# Mutations in an antibody Fv against a DUF3221 domain-containing protein

The binder covers a largely acidic surface of a DUF3221 domain-containing protein, where strands, loops and short helical stretches present carboxylates among tyrosines and aliphatic side chains. All structures and binding outcomes here are computed predictions, not assay measurements.

Target: MKAKLIIIAIAFLSLTSFTTTETLVVSGVYKGVVEYDYVFAVAEEGAKENMLFQYVSEEALESFDLESDDYVGSQFTVTYEKTTEMSEDEEGNEIEIQVLTITGLELND

Starting design: VH: EVQLVQSGAEVKKPGASVKVSCKASGYTSTGVFIHWVRQAPGQGLEWIGGIVPRNGKTIYRRKFQGRVTMTADTSTSTVYMELSSLRSEDTAVYYCARVRQRYLLYWGQGTLVTVSS VL: DVQVTQSPSSLSASVGDRVTITCRSSQSLLSIPIELFFSWYLHKPGKAPQLLIYEASKRASGVPDRFSGSGSGTDFTLTISSLQPEDFATYYCMQLISDSITFGQGTKVEIK

The predicted pose of the binder on its target:
């Protein structure tokens, strides 16, 4: 009986791309857009690291147009979604792709 | 508001080069792609390539690689597309367009390039 | 290389008709949500192309309610629910993946 459930779950996963989404919040300094990525400097354990967001919801962009340089250097509280998908590189190797989508922006003091 | 203004129409002979300009105004980050798209008479829209003005990064459609050069002058908010070794089939209206995220929201007015003997 | 196949290449229609145009991508989009990379444009002679639909289904500012987009995976549809005189134009879908742009071949909508 337990083996039948395991086989069904394995077969289901092998037929479709697996996608997960979680909602997260980070505080950082906006560094600008580069190509299609929105870059924030985020403090992690006392060090600053760049965090790249591939997409911003249109609602968030209407509130703060990050495709303008006006907000470079401003500190934001960034609400975002992390979506993970399995894909292939140009050589056909399986890779894990993470897409970060900003869904909310609050300008900090 | 973002506006893109292109240089005027050009008439060229086969084998020559043409350089079309596209000047951006309004609040425009130079870190965002400006793309070039053309339409030949009776044909569809055809992507040529794009440039990021801030760092000069370019991507060219394979068909145009070796004949197209895109450059930027951020001090004048202007990008350029130069197409060399012109042929009659290069006769087209050439558009510059600036992305918003992953769609082309802002378009220049178009530049007619005519290649004829 | 991603290919986008648009159909039909042309159609004749009368004012008030419902028009449906389809695009199919040769490759699934790598990123989720996949609709973020698909858009529709209207193009008339002597004018620049105009964005109609972005993110597969969202109308651009000023675009009338009669225009709608739908789709997922590799199949996308533009619908004009009641064709108006100003809608006779050529329509293009577009996909932007990995810095590269691919247009559909275009659909010319002509007066019957």
């Amino acid at each position: 009986m337990k083996a039948k459930l395991i086989i069904i779950a394995i077969a289901f996963l092998s037929l479709t791309s697996f996608t997960t989404t979680e909602t997260l919040v980070v505080s950082g300094v906006y560094k600008g857009v580069v190509e299609y990525d929105y870059v924030f400097a985020v403090a992690e354990e006392g060090a600053k690291e760049n965090m790249l967001f591939q997409y911003v919801s249109e609602e968030a962009l209407e509130s703060f147009d990050l495709e303008s340089d006006d907000y470079v250097g401003s500190q934001f509280t960034v609400t975002y979604e992390k979506t993970t998908e399995m894909s292939e590189d140009e050589e056909g190797n399986e890779i894990e792709i993470q897409v970060l989508t900003i869904t909310g922006l609050e300008l900090n003091d | 508001e973002v506006q893109l203004v292109q240089s005027g129409a050009e008439v060229k002979k086969p084998g020559a080069s043409v350089k079309v300009s596209c000047k951006a105004s309004g609040y425009t980050s130079t870190g965002v792609f400006i793309h070039w798209v053309r339409q030949a008479p009776g044909q569809g829209l055809e992507w040529i390539g794009g440039i990021v003005p801030r760092n000069g990064k370019t991507i060219y459609r394979r068909k145009f690689q070796g004949r197209v050069t895109m450059t930027a002058d951020t001090s004048t908010s202007t990008v350029y597309m130069e197409l060399s070794s012109l042929r009659s089939e290069d006769t087209a209206v050439y558009y510059c367009a600036r992305v918003r995220q992953r769609y082309l929201l802002y378009w220049g007015q178009g530049t007619l390039v005519t290649v004829s003997s | 290389d991603v290919q986008v196949t648009q159909s039909p290449s042309s159609l004749s229609a009368s004012v008030g008709d419902r028009v449906t145009i389809t695009c199919r991508s040769s490759q699934s989009l790598l990123s989720i949500p996949i609709e973020l990379f698909f858009s529709w444009y209207l193009h008339k002679p002597g004018k620049a192309p105009q964005l109609l639909i972005y993110e597969a289904s969202k109308r651009a500012s000023g675009v009338p309610d009669r225009f709608s987009g739908s789709g997922s995976g590799t199949d996308f549809t533009l619908t004009i629910s009641s064709l108006q005189p100003e809608d006779f134009a050529t329509y293009y879908c577009m996909q932007l993946i990995s810095d590269s742009i691919t247009f559909g071949q275009g659909t010319k909508v002509e007066i019957k």

Numbering is sequential along each chain, not by an antibody scheme. Binder residues are marked heavy-chain or light-chain, and unmarked residues are the target's. Each candidate is built on the current lead, initially the starting design.

## P to L at light-chain position 33

This CDR-L1 proline has no steady target contact. Once it becomes leucine, the binder is predicted to grip far more tightly, and the candidate becomes the current lead. The leucine lies against I97 and V99, and light-chain L30 also reaches I97. Covering this hydrophobic patch probably explains the gain.

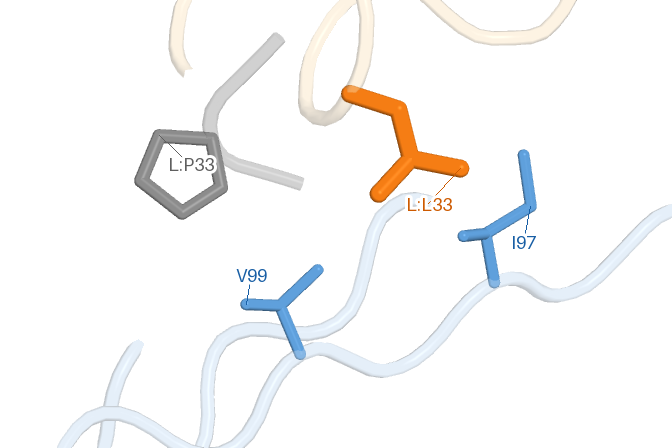
P to L at light-chain position 33, with the old side chain (gray) overlaid on the new pose, the new one in orange, and target I97 and V99 in blue. These views use one predicted model apiece and draw its polar contacts as dashes; a bond that most other predictions lack is treated as absent in the text.

## F to W at light-chain position 37

The phenylalanine rests against target Y55. The tryptophan variant is predicted to bind about as well as the current lead, which stays. Tryptophan hydrogen-bonds to Y55, but heavy-chain Q101 loses contacts with V56, L61 and E67, possibly offsetting that bond.

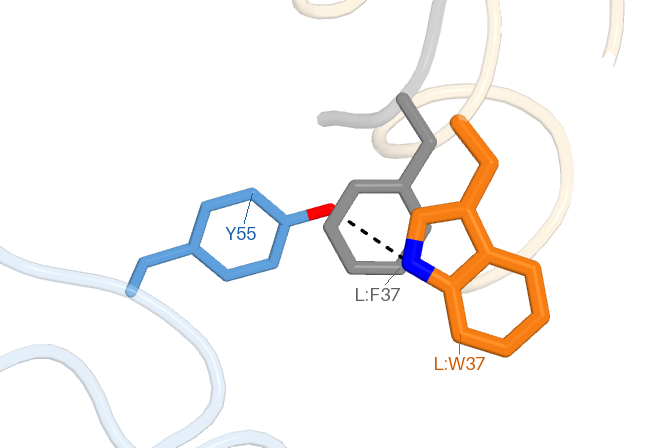
F to W at light-chain position 37, beside target Y55.

## L to F at light-chain position 30 and L to K at light-chain position 36

The first leucine touches I97, while the second only grazes Y55 and V99. The predicted verdict is neutral, and neither mutation is kept. Phenylalanine spans E85, I95 and I97, and lysine meets Y55, but the wider contact brings no evident benefit.

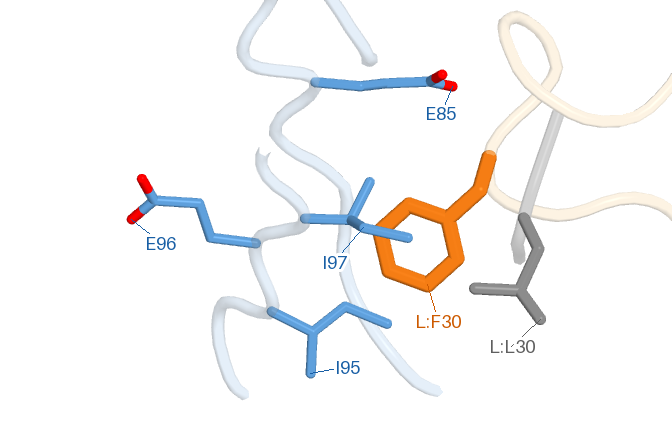
L to F at light-chain position 30, with target E85, I95, E96 and I97.

## G to N at heavy-chain position 31

This CDR-H1 glycine forms a backbone-to-backbone hydrogen bond with E35. With asparagine in place, the binder is expected to hold more loosely than the current lead, so glycine stays. The backbone bond persists, and the contacts do not explain the loss.

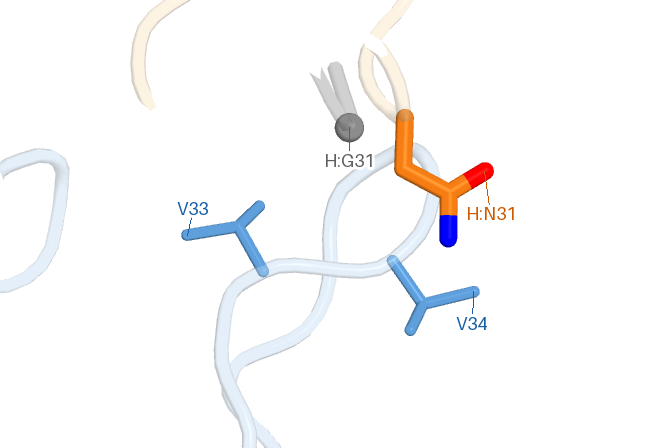
G to N at heavy-chain position 31, near target V33 and V34.

## I to T at light-chain position 32

The isoleucine leans on E85 and bonds to it through its own backbone. The threonine variant is a weaker predicted binder and is set aside. It keeps the bond but loses the packing, and light-chain L30 leaves I97, suggesting that the larger nonpolar side chain helps seat the loop.

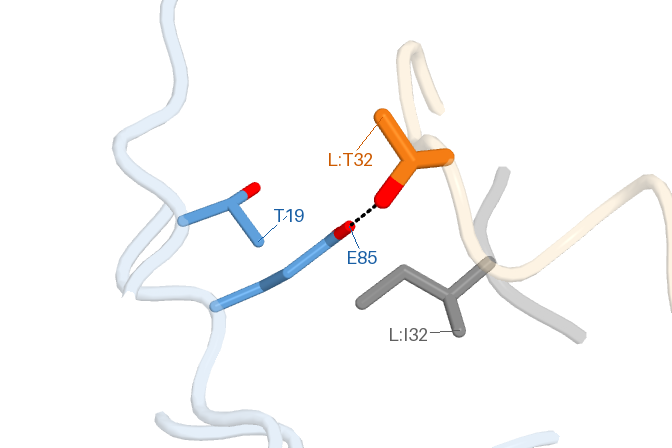
I to T at light-chain position 32, with target T19 and E85 and the old binder overlaid on the new pose.

## Q to L at heavy-chain position 101

This CDR-H3 glutamine sits among Y38, Y55, V56 and L61, hydrogen-bonding to the V56 backbone and, through its own backbone, to E67. The computed verdict is a large loss, and glutamine stays. The variant cannot be placed reliably on the target. Leucine's side chain cannot hydrogen-bond, which this site probably requires.

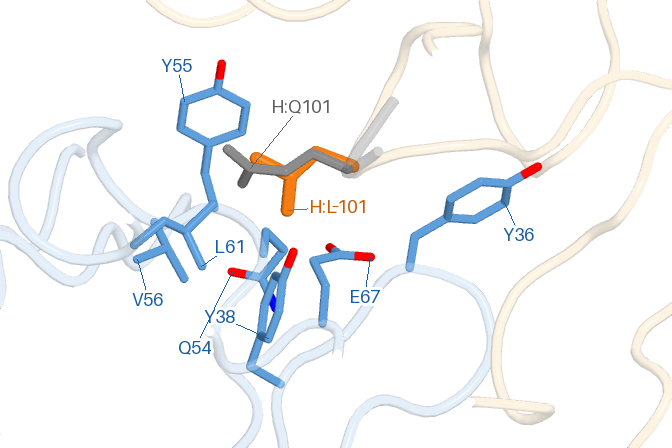
Q to L at heavy-chain position 101, overlaid on the earlier pose among target Y38, Y55, V56 and L61.

## R to N at heavy-chain position 98 and L to N at light-chain position 96

The arginine forms a salt bridge with E67 and bonds to its backbone, while the leucine contacts Y36. Once both are replaced, the predicted grip is far looser, and the pair is dropped. No dependable binding geometry emerges. Lost charge pairing, lost nonpolar contact or both could be responsible.

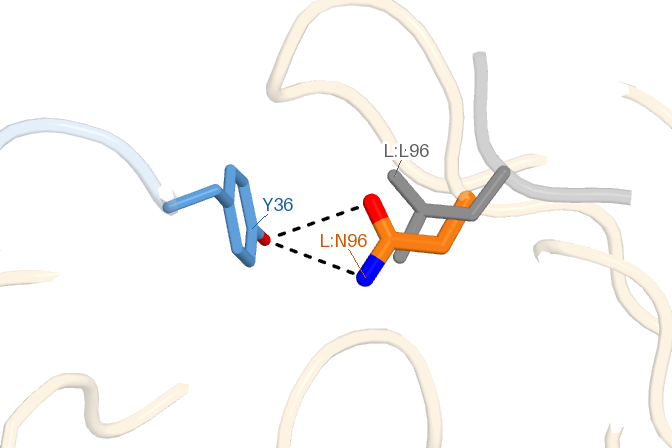
L to N at light-chain position 96, beside target Y36.

## R to Y at heavy-chain position 102

The arginine lies against Y36. The tyrosine variant is modelled as a far weaker binder than the current lead and is discarded. Its placement is uncertain, but a rigid, neutral ring may substitute poorly for a flexible cation near target D37.

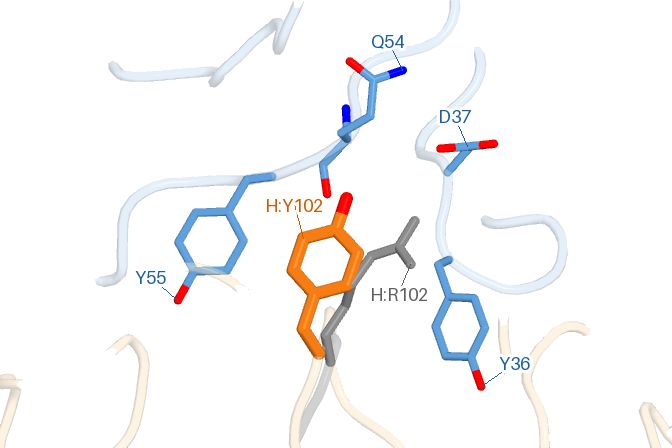
R to Y at heavy-chain position 102, overlaid on the earlier pose with target Y36, D37, Q54 and Y55.

## F to G at light-chain position 37

This mutation removes the ring that touches Y55. The predicted verdict is a gain, and the candidate becomes the current lead. Glycine makes no stable contact, but heavy-chain R102 gains a hydrogen bond to the Q54 backbone. Since tryptophan is neutral here, a ring seems tolerated but dispensable, and removing it may let neighbouring loops settle.

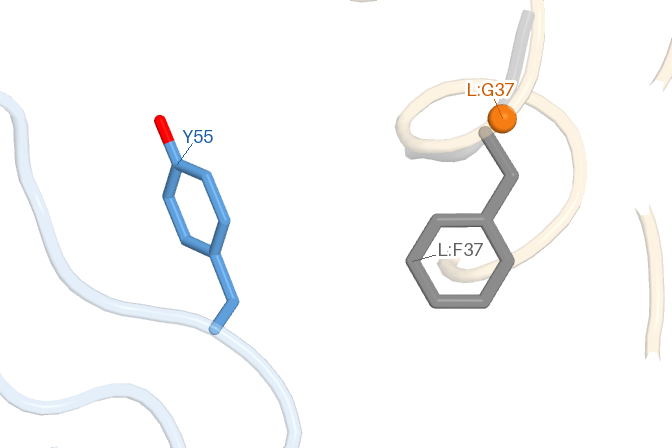
F to G at light-chain position 37, beside target Y55.

## R to K at heavy-chain position 54 and L to N at light-chain position 33

The arginine pairs with D69 and bonds to the V33 backbone, and the leucine covers V99. With both mutations made, the binder is expected to grip more loosely, so neither is kept. Lysine only brushes K31 and V33, while asparagine trades V99 for a backbone hydrogen bond to E85. Lost hydrophobic cover is a plausible cause, though the mutations are not separated.

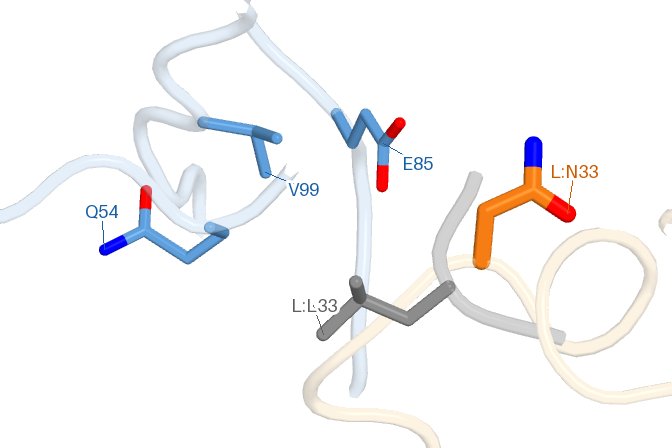
L to N at light-chain position 33, with target Q54, E85 and V99.

## V to L at heavy-chain position 99

The valine contacts Y36. The leucine variant is essentially no different in predicted binding, and the current lead stands. Leucine meets the same ring, so either aliphatic side chain appears adequate.

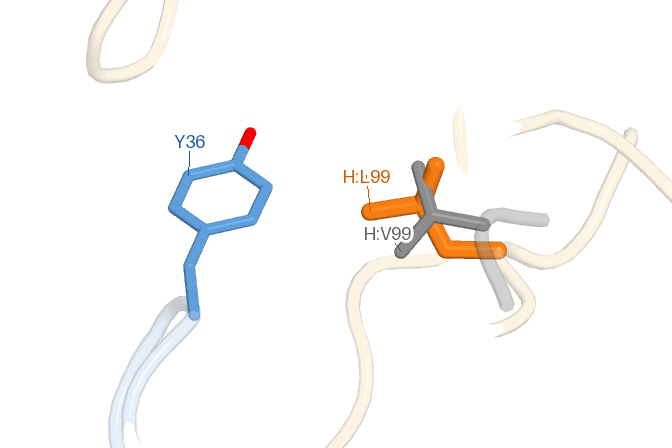
V to L at heavy-chain position 99, beside target Y36.

## R to M at heavy-chain position 102

The arginine now lies along Y36 and Q54 and bonds to the Q54 backbone. The computed verdict is a large loss, and arginine stays. Methionine merely skims Q54. Together with the tyrosine result, this suggests a need for arginine's charged, hydrogen-bonding tip.

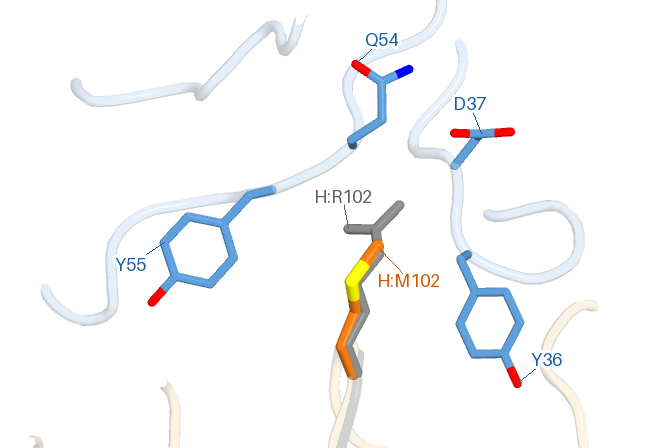
R to M at heavy-chain position 102, with target Y36, D37, Q54 and Y55.

## G to K at heavy-chain position 31 and L to D at light-chain position 29

The glycine bonds to the E35 backbone, and the leucine has no lasting target contact. Once both change, the binder is predicted to hold far more loosely, and the candidate is dropped. Lysine keeps the bond and touches V34, while aspartate sits at the fringe of E88, D89 and I95. Charge repulsion there may contribute, as may the lost salt bridge between heavy-chain R54 and target D69.

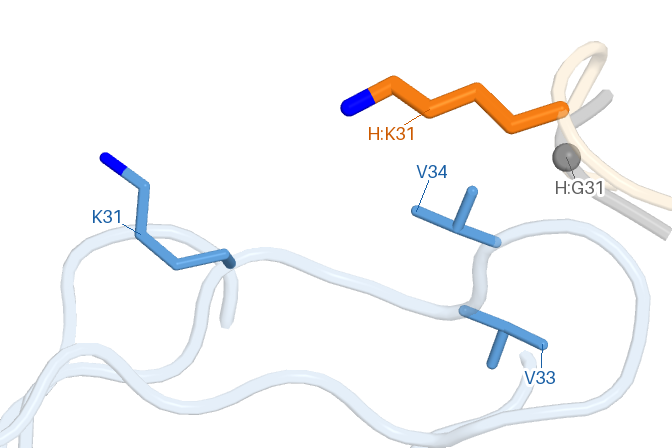
G to K at heavy-chain position 31, near target K31, V33 and V34.

## G to S at heavy-chain position 31 and R to K at heavy-chain position 54

The glycine bonds to E35, and the arginine engages V33 and D69. This variant roughly matches the current lead in predicted binding and is not adopted. Serine rests on V33 and lysine disengages. New hydrogen bonds from heavy-chain S29 to target E67 and from heavy-chain T30 to target D69 may compensate.

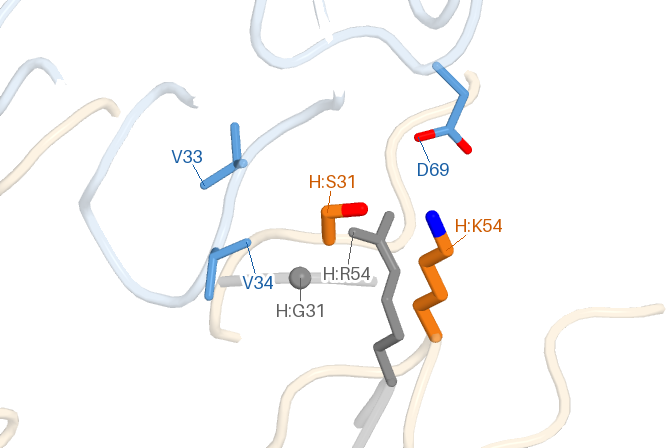
G to S at heavy-chain position 31 and R to K at heavy-chain position 54, with target V33, V34 and D69.

## G to R at heavy-chain position 31 and L to F at light-chain position 29

Again the glycine holds the E35 backbone, and the leucine lacks a steady partner. The predicted verdict is a gain, and both mutations enter the current lead. Arginine runs along G32, V33 and V72 and takes over the D69 salt bridge from heavy-chain R54. Phenylalanine reaches I97. Each plausibly suits its surroundings, but neither can be credited alone.

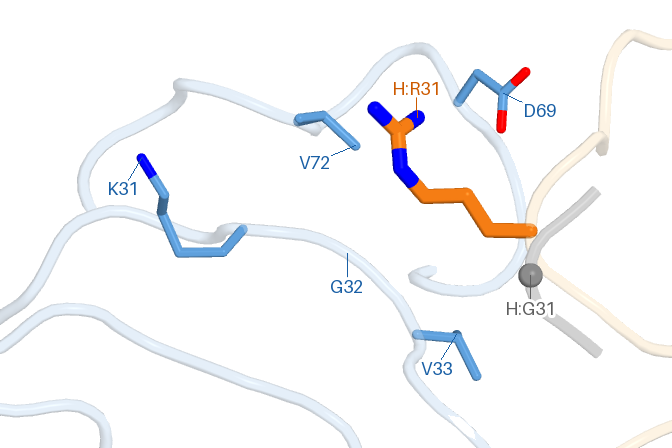
G to R at heavy-chain position 31, with target K31, G32, V33, D69 and V72.

## R to N at heavy-chain position 100

The arginine touches L61 and forms salt bridges with D65 and E67. Once it becomes asparagine, the expected grip is far looser, and the current lead stands. The modelled complex is unreliable, but a short, neutral side chain presumably cannot replace those charge pairs.

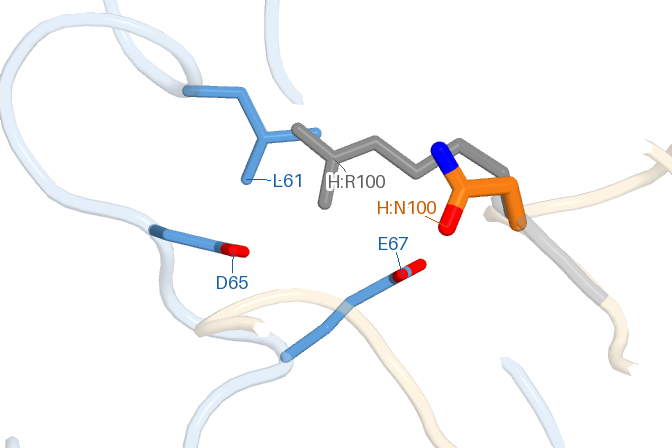
R to N at heavy-chain position 100, overlaid on the earlier pose with target L61, D65 and E67.

## The final design and what the target favors

The best design carries L to F at position 29, P to L at position 33 and F to G at position 37 in the light chain, plus G to R at heavy-chain position 31. It is predicted to bind far better than the start, with a confidently modelled interface.

Final design: VH: EVQLVQSGAEVKKPGASVKVSCKASGYTSTRVFIHWVRQAPGQGLEWIGGIVPRNGKTIYRRKFQGRVTMTADTSTSTVYMELSSLRSEDTAVYYCARVRQRYLLYWGQGTLVTVSS VL: DVQVTQSPSSLSASVGDRVTITCRSSQSFLSILIELGFSWYLHKPGKAPQLLIYEASKRASGVPDRFSGSGSGTDFTLTISSLQPEDFATYYCMQLISDSITFGQGTKVEIK

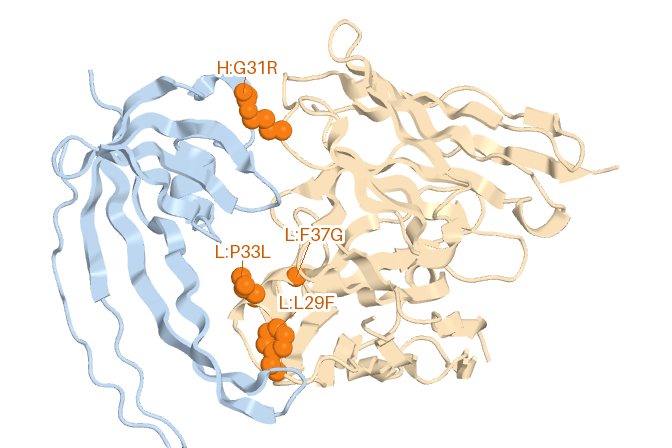
The final complex, with the target pale blue, the binder pale orange and side chains that differ from the start as orange spheres.

The predictions favor an interface carried by heavy-chain CDR-H3: arginine at position 100 facing target D65 and E67, and glutamine at 101 and arginine at 102 hydrogen-bonding to the target backbone. Heavy-chain R98 and light-chain L96 are best retained, although they are tested only together. Against target Y36, heavy-chain position 99 accepts valine or leucine.

Near target I97 and V99, the predictions favor nonpolar side chains at light-chain positions 32 and 33. They also prefer glycine to an aromatic ring at light-chain position 37, and favor heavy-chain R31 combined with light-chain F29. They disfavor neutral replacements for the CDR-H3 arginines, leucine at heavy-chain position 101, asparagine at heavy-chain position 31 and threonine at light-chain position 32. Less certainly, they argue against asparagine at light-chain position 33 and against negative charge near target E88 and D89.